Designing a helical minibinder against a histidine biosynthesis isomerase

A protein surface rich in charged and polar groups poses a chemical problem: water already solvates it well, so a binder must replace the hydrogen bonds it displaces while covering what nonpolar area it can. The site considered here, on 1-(5-phosphoribosyl)-5-[(5-phosphoribosylamino)methylideneamino] imidazole-4-carboxamide isomerase from the Terrabacteria group, mixed acidic, basic and hydrophobic side chains on helices and a loop. All structures and binding effects described are computed estimates that would need testing by experiment.

Target sequence: MIILPAIDILDQQPVRLYQGDYEQKECVGDSIGDIAKAFEQQGARYVHMVDLNGAKEGKKINQDIIVKTAQSLQIPVEVGGGIRSMEDVRFYLEHGIARVILGTAAIENPEFLREALAQYKEKIAVGIDCKNGMVCGHGWLQESELQYIDFAIQMEAMGVKTIIVTDISRDGTMTGPNTGMLAELKKTVSIDIIASGGIRDITHIEALKQLDIYGAITGKAMYAETLSLSQAIALCGEA

Starting binder, 68 residues: SDGLTPAERKELNRQKRKILIRKAVAIEELVMDLAFEIGDEESVEQARALQRPLMRFVGKVARKLFGR

Folding the sequences together gives this model.
Amino acid sequence: MIILPAIDILDQQPVRLYQGDYEQKECVGDSIGDIAKAFEQQGARYVHMVDLNGAKEGKKINQDIIVKTAQSLQIPVEVGGGIRSMEDVRFYLEHGIARVILGTAAIENPEFLREALAQYKEKIAVGIDCKNGMVCGHGWLQESELQYIDFAIQMEAMGVKTIIVTDISRDGTMTGPNTGMLAELKKTVSIDIIASGGIRDITHIEALKQLDIYGAITGKAMYAETLSLSQAIALCGEA
Amino acid sequence: SDGLTPAERKELNRQKRKILIRKAVAIEELVMDLAFEIGDEESVEQARALQRPLMRFVGKVARKLFGR
Repeated sequence: MIILPAIDILDQQPVRLYQGDYEQKECVGDSIGDIAKAFEQQGARYVHMVDLNGAKEGKKINQDIIVKTAQSLQIPVEVGGGIRSMEDVRFYLEHGIARVILGTAAIENPEFLREALAQYKEKIAVGIDCKNGMVCGHGWLQESELQYIDFAIQMEAMGVKTIIVTDISRDGTMTGPNTGMLAELKKTVSIDIIASGGIRDITHIEALKQLDIYGAITGKAMYAETLSLSQAIALCGEA
Repeated sequence: SDGLTPAERKELNRQKRKILIRKAVAIEELVMDLAFEIGDEESVEQARALQRPLMRFVGKVARKLFGR
């Protein structure tokens, strides 16, 4: 299992938001580049980056620092947040980003997803944000219309090779990952699954490893010091 | 009843959901391919307009019939 330490980026700064609460913003004293390099030095094989300005407002003010950071590393970087056009996809993938993550755009614009997959194949991943088992997005999806399992089947059928799955009810709670949800996905689709949200400590990493999950994103638990990144990587072995 | 255990029924329903969603994706692809072969703006816009309603309905069917 691959451990993907996360860097959330707001206004060109590395930040941590508690449950999306801007008043609980913690200023990290290090640069984005220094944080990413520290993850690499601790043995990480991948870095996960989120463009919060892109995700929230569609502002592309973080693209240059993201690609500069990726170019400074020997390990691959994936990025999500506000990627809505082939121009955005091409920019990242041609400037040293290894994988782009499409969220709302994959739900709202299947033709864009098909075009991205046709050109870039496994370098396109899809983020699935769920609440009460239902896919969440802007505009046309509600809790009762599309279950996470059906959307994952749709993504597999369209040629997606990697999905990132977040149970929103567990994000930032440190109450543990939704192992029941992930187990059902493992039985249903054969594509790579990256788990996100709810990880507190090493016991949660062990539970995900036992499910044969491809990867786990770690964020809040590292900053709360309930999880050692190097210990999590060592537990997953020669990842 | 059909004599299936709860676990066997759940697996059967999983297979039926997979088939249903895969067919919906194939229909979306066919409709878009035909619209592009025609090549006029009206046909492409009509085909695009069908994609979300189709998947919404298919998702509803999958949940109601196979969501156990």

The binder laid two helices against the site. Each variant was compared with the reference, the best design up to that point, and mutations were carried forward only when a variant replaced it.

Q51R, in the second helix, ranked worse than the starting design. The glutamine had only grazed target P110, E111 and R114. The arginine rested against P110 but formed no salt bridge, so its charge may have gone uncompensated. Binder R63 also lost its packing against target Q147.

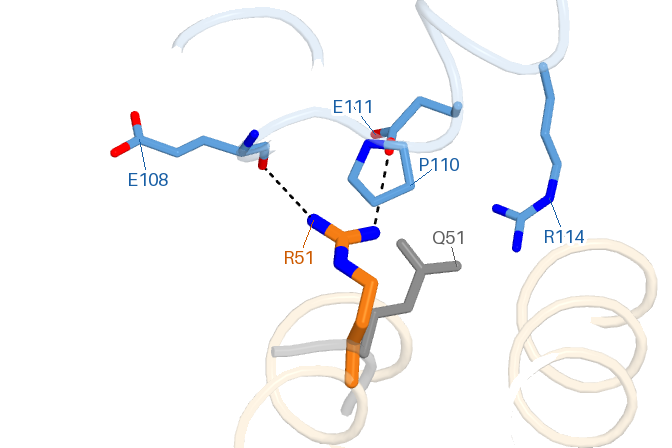
Q51R near target P110, E111 and R114, with the old side chain in gray, the new one in orange and target residues in blue. Only one of the repeated predictions is pictured each time, with dashes for its possible hydrogen bonds; some don't hold up in repeat predictions, and the text doesn't count them.

The combination R17A, E29D and R63E was predicted to be severely damaging. Binder R17 had bonded to target Q147 and D150, E29 had lain against target R114, and R63 had hydrogen-bonded to the backbone of target S144 and E145. The variant could not be placed reliably, so its contacts are unknown. Removing two arginines beside an acidic region is a plausible cause.

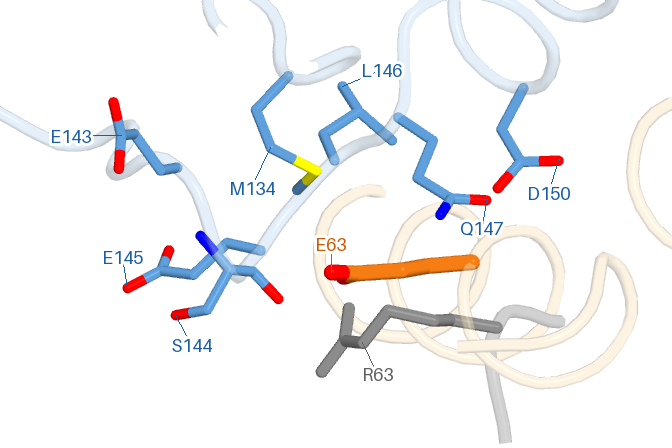
R63E near target S144, E145 and Q147, with the variant laid onto the earlier design's pose.

E29K, Q51R and G59F together ranked better and became the reference. In the second helix, F59 covered target L146, D150 and Q154, where glycine had offered almost no contact. Binder R51 now paired with target E111, and K29, in the first helix, kept the contact with target R114. Since Q51R alone had been unfavorable, the gain probably depended on one or both of its companions.

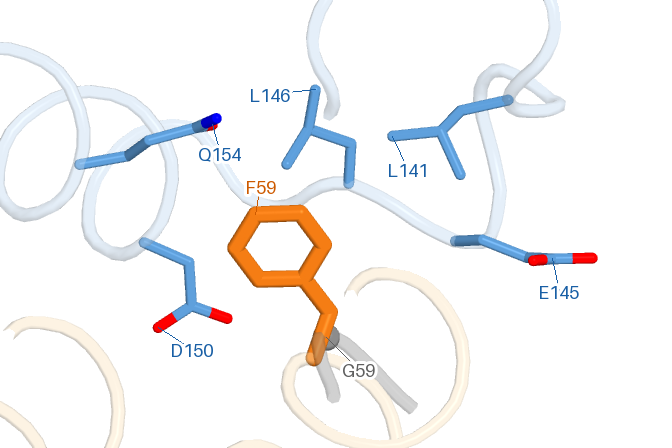
G59F beside target L146, D150 and Q154.

A variant carrying I21S, F36L and R48K ranked far worse. In the first helix, I21 had spanned target D150, I153 and Q154, whereas serine reached only I153. Binder L36 lost the phenylalanine's contact with target E111, and K48 lost the arginine's salt bridge to it. Each shorter side chain gave up contact, and any could have contributed.

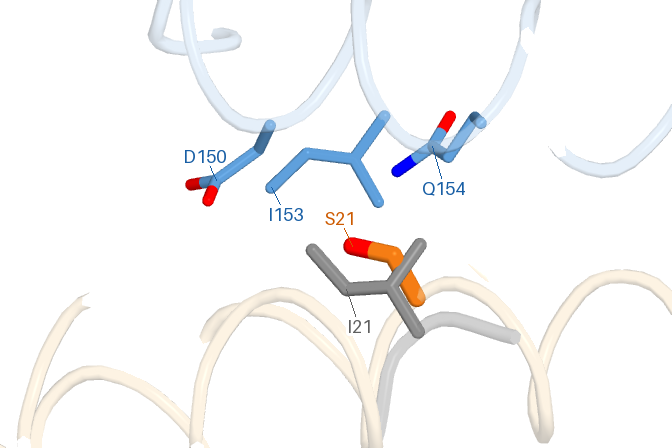
I21S facing target D150, I153 and Q154.

F36Y, R52K and P53A were predicted to be advantageous as a set and were carried forward. Binder Y36 still lay against target E111 and added a hydrogen bond, which phenylalanine's side chain cannot make. Binder K52 gave up the arginine's contact with target W140. Position 53 made no lasting contact either way, but replacing proline may have steadied the second helix. The individual contributions were not separated.

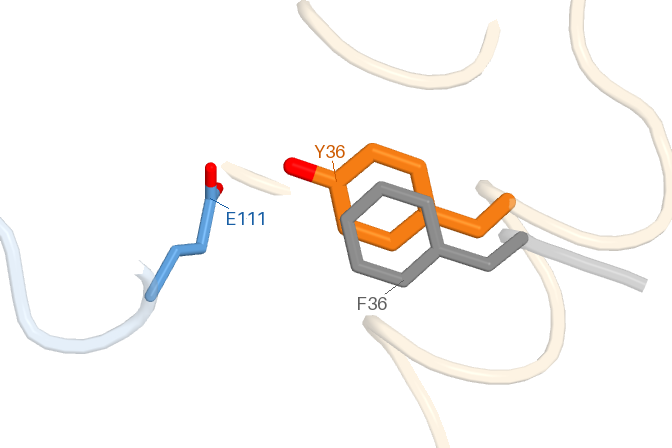
F36Y next to target E111.

R17I, M32Y and M55Y produced a far worse ranking. Isoleucine could not reproduce the bonds from binder R17 to target Q147 and D150. Binder Y32 kept the contact with target E111, and Y55 settled against target Q154. Binder R14 switched from target E184 to D150, and K10 also lost E184. New packing apparently failed to offset this disrupted charge network.

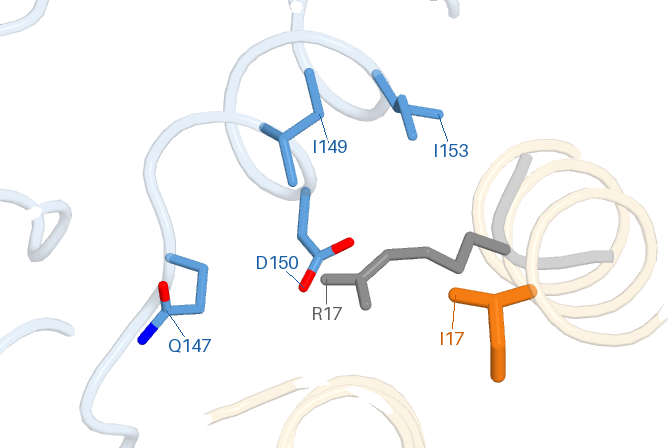
R17I near target Q147 and D150.

R14Q alone ranked worse. Near the start of the first helix, the arginine had formed a salt bridge with target E184, lain along K187 and T188, and hydrogen-bonded to T188. Glutamine retained only the hydrogen bond.

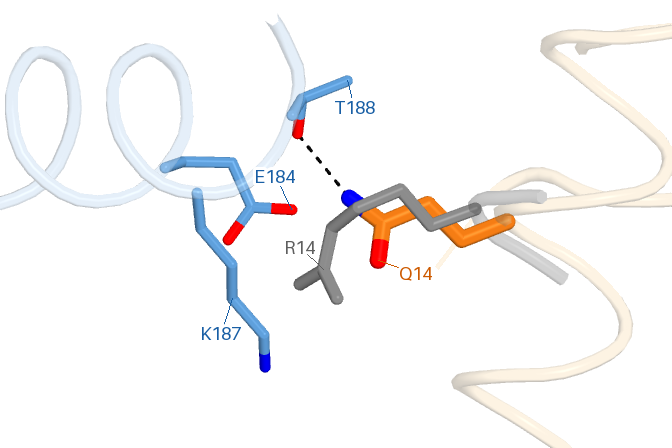
R14Q beside target E184, K187 and T188.

R14T was predicted to be tolerated, leaving the ranking about level and the reference in place. Threonine simply nestled against target T188. It too lacked the salt bridge, so that loss alone could not explain the glutamine result. Both mutations also removed a positive charge near target K187, and the contacts did not clearly explain why they differed.

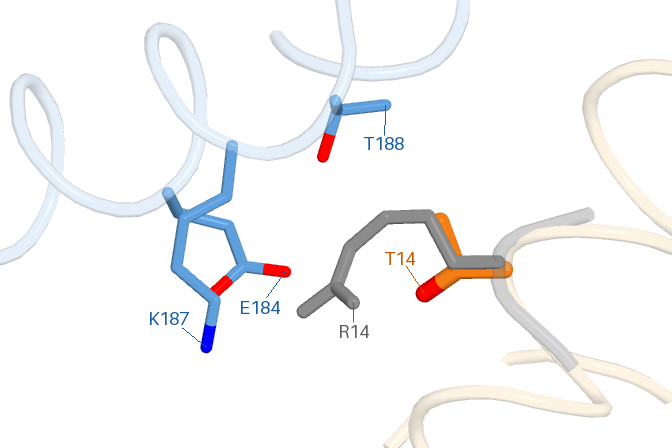
R14T beside target E184, K187 and T188.

With R22T, F59L and R63K, the ranking was again essentially unchanged, and the reference stood. Binder T22 exchanged a salt bridge to target E156 for contact with A157, while binder K18 took over E156. Binder L59 held target L146 and D150 but not Q154, and K63 lost the arginine's bond to the target S144 backbone and most contact with Q147. The replacement salt bridge may have cushioned these losses.

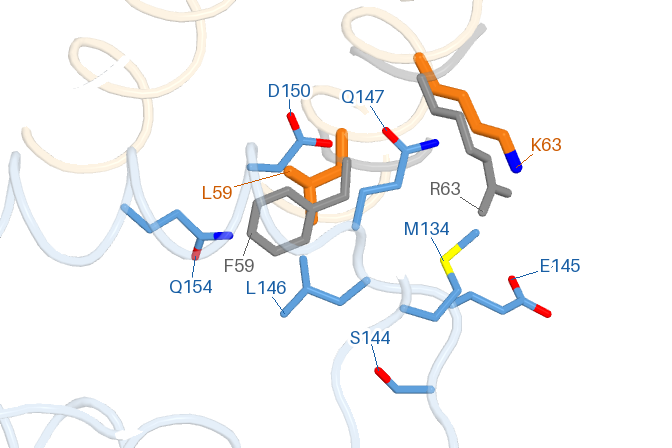
F59L and R63K near target S144, L146, Q147, D150 and Q154.

V25L, R51K and F59Y were predicted to be strongly damaging. In the first helix, V25 had fitted against target Q154, A157 and M158, with its backbone hydrogen-bonded to target R114. Leucine kept only Q154, suggesting a poor fit for the larger side chain. Binder K51 retained the bridge to target E111 but left P110 and approached the like charge of R114. Binder Y59 hydrogen-bonded to target Q154 instead of packing against it.

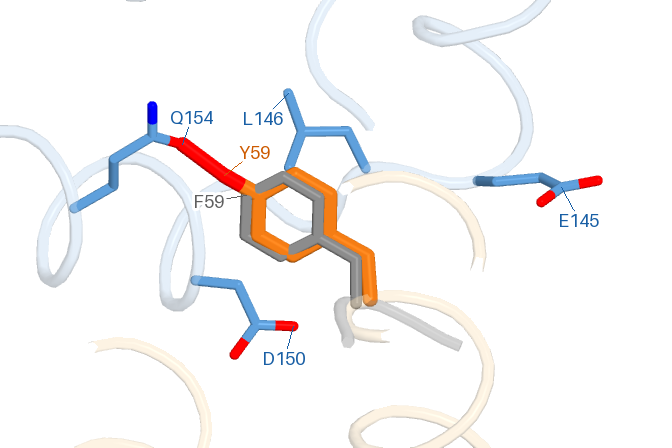
F59Y near target L146, D150 and Q154.

The variant with R14Q, K18L and R56K also ranked far worse. Binder Q14 hydrogen-bonded to target E184 and T188 but made no salt bridge. Binder L18 kept contact with target I153 yet lost T188, whose backbone had accepted a hydrogen bond from the lysine. Binder K56 lost the arginine's bridge to target E145. The drop exceeded that for R14Q alone, implicating one or both additions.

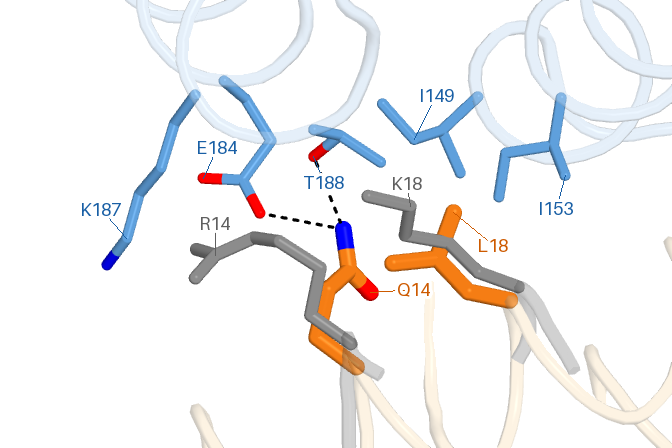
R14Q and K18L near target I153, E184, K187 and T188.

For K18S, I21L and V25Y, the predicted damage was large. Binder S18 scarcely reached target I153 and T188, L21 lost target Q154, and Y25 left target A157 and M158. The binder shifted, and its K10 parted from target E184. Changing the shapes of side chains on successive helical turns probably spoiled their joint fit.

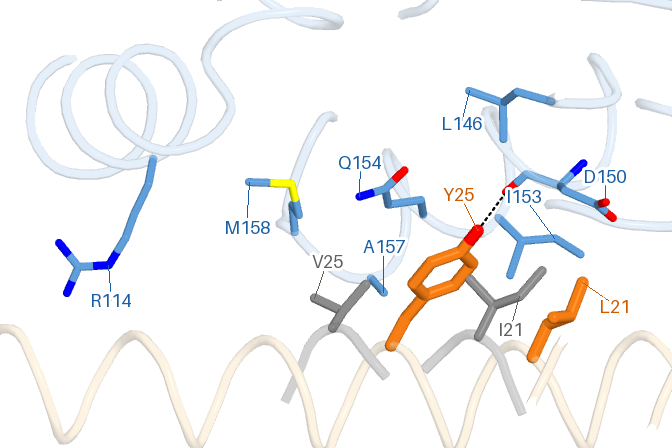
V25Y and I21L near target I153, Q154, A157 and M158.

I27L ranked better and became the reference. Neither side chain at this first-helix position made lasting contact with the target. Elsewhere, binder R63 moved from the target S144 backbone to lie against E145, and binder R56 lost its bridge to E145. These contacts did not explain the gain, though leucine's greater helix propensity may have helped.

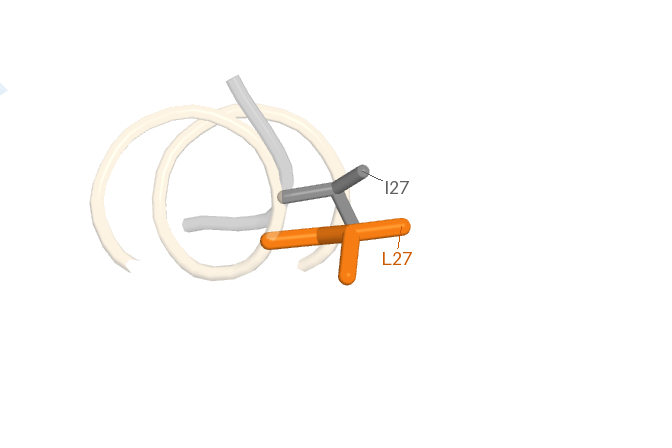
I27L, with no target residue close enough to be drawn.

K52R, A53P and F59G, which restored three starting residues, ranked worse. Positions 52 and 53 had no steady contact before or after. Binder F59 had covered target W140, L146, D150 and Q154, whereas glycine only brushed D150. Losing the ring was a likely cause, although proline and glycine could also have destabilized the helix.

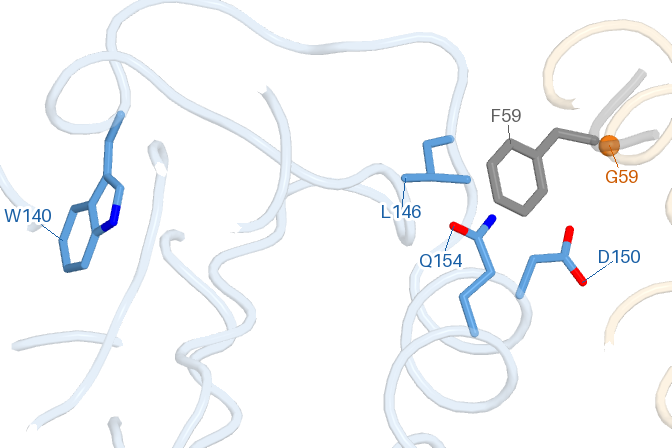
F59G near target W140, L146, D150 and Q154.

K18T, K29Q and F59L were predicted to be highly damaging. Binder T18 kept target I153 but lost T188, Q29 stayed against target R114, and L59 retained only target D150. Because F59L had appeared in a tolerated variant, suspicion fell on the loss of K18, although leucine also covered less surface here than before.

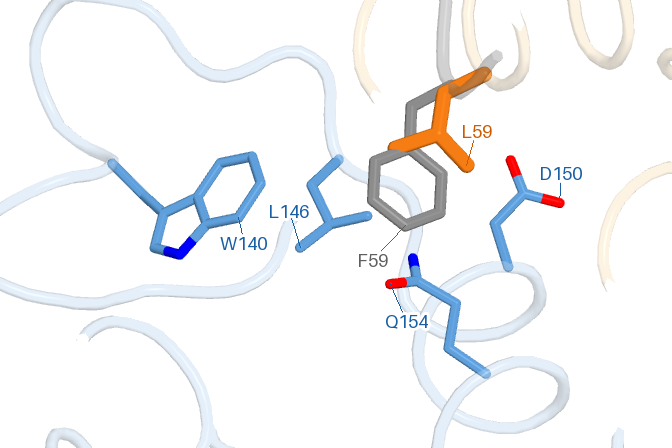
F59L near target W140, L146, D150 and Q154.

The best design carried I27L, E29K, F36Y, Q51R, R52K, P53A and G59F. It ranked far better than the start, and its interface was predicted with confidence.

Final sequence: SDGLTPAERKELNRQKRKILIRKAVALEKLVMDLAYEIGDEESVEQARALRKALMRFVFKVARKLFGR

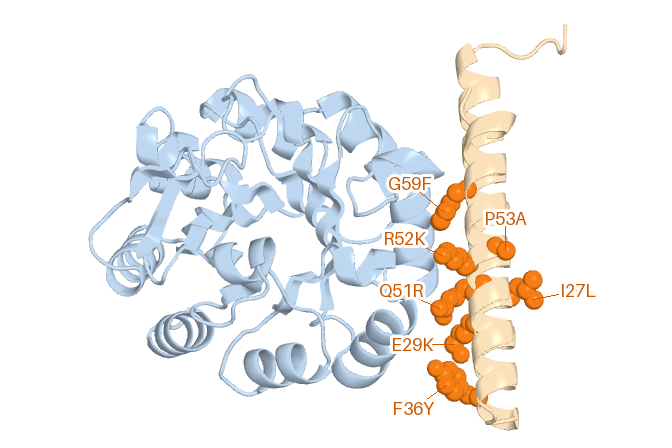
The final complex, with the target in pale blue, the binder in pale orange and side chains that differ from the start as orange spheres.

Against this target, the predictions favored a closely fitted nonpolar center bordered by long polar side chains. Binder I21 and V25 fitted the target helix bearing I153, Q154, A157 and M158, while F59 covered the neighboring patch around target W140 and L146. At the border, the favored arrangement placed binder R17 at target D150 and Q147, K18 at the target T188 backbone, and R63 by target E145. Target E111 was met by binder R48, R51 and the hydrogen-bonding Y36. Binder K10 and R14 paired with target E184, though threonine was tolerated at 14.

The predictions argued against larger side chains at binder position 25, reshaping 21, losing the basic groups at 17 and 18, glutamine at 14, and glycine at 59. They also favored leucine at 27, away from the interface. Most of these preferences came from combined mutations, so they are better supported as a set than individually.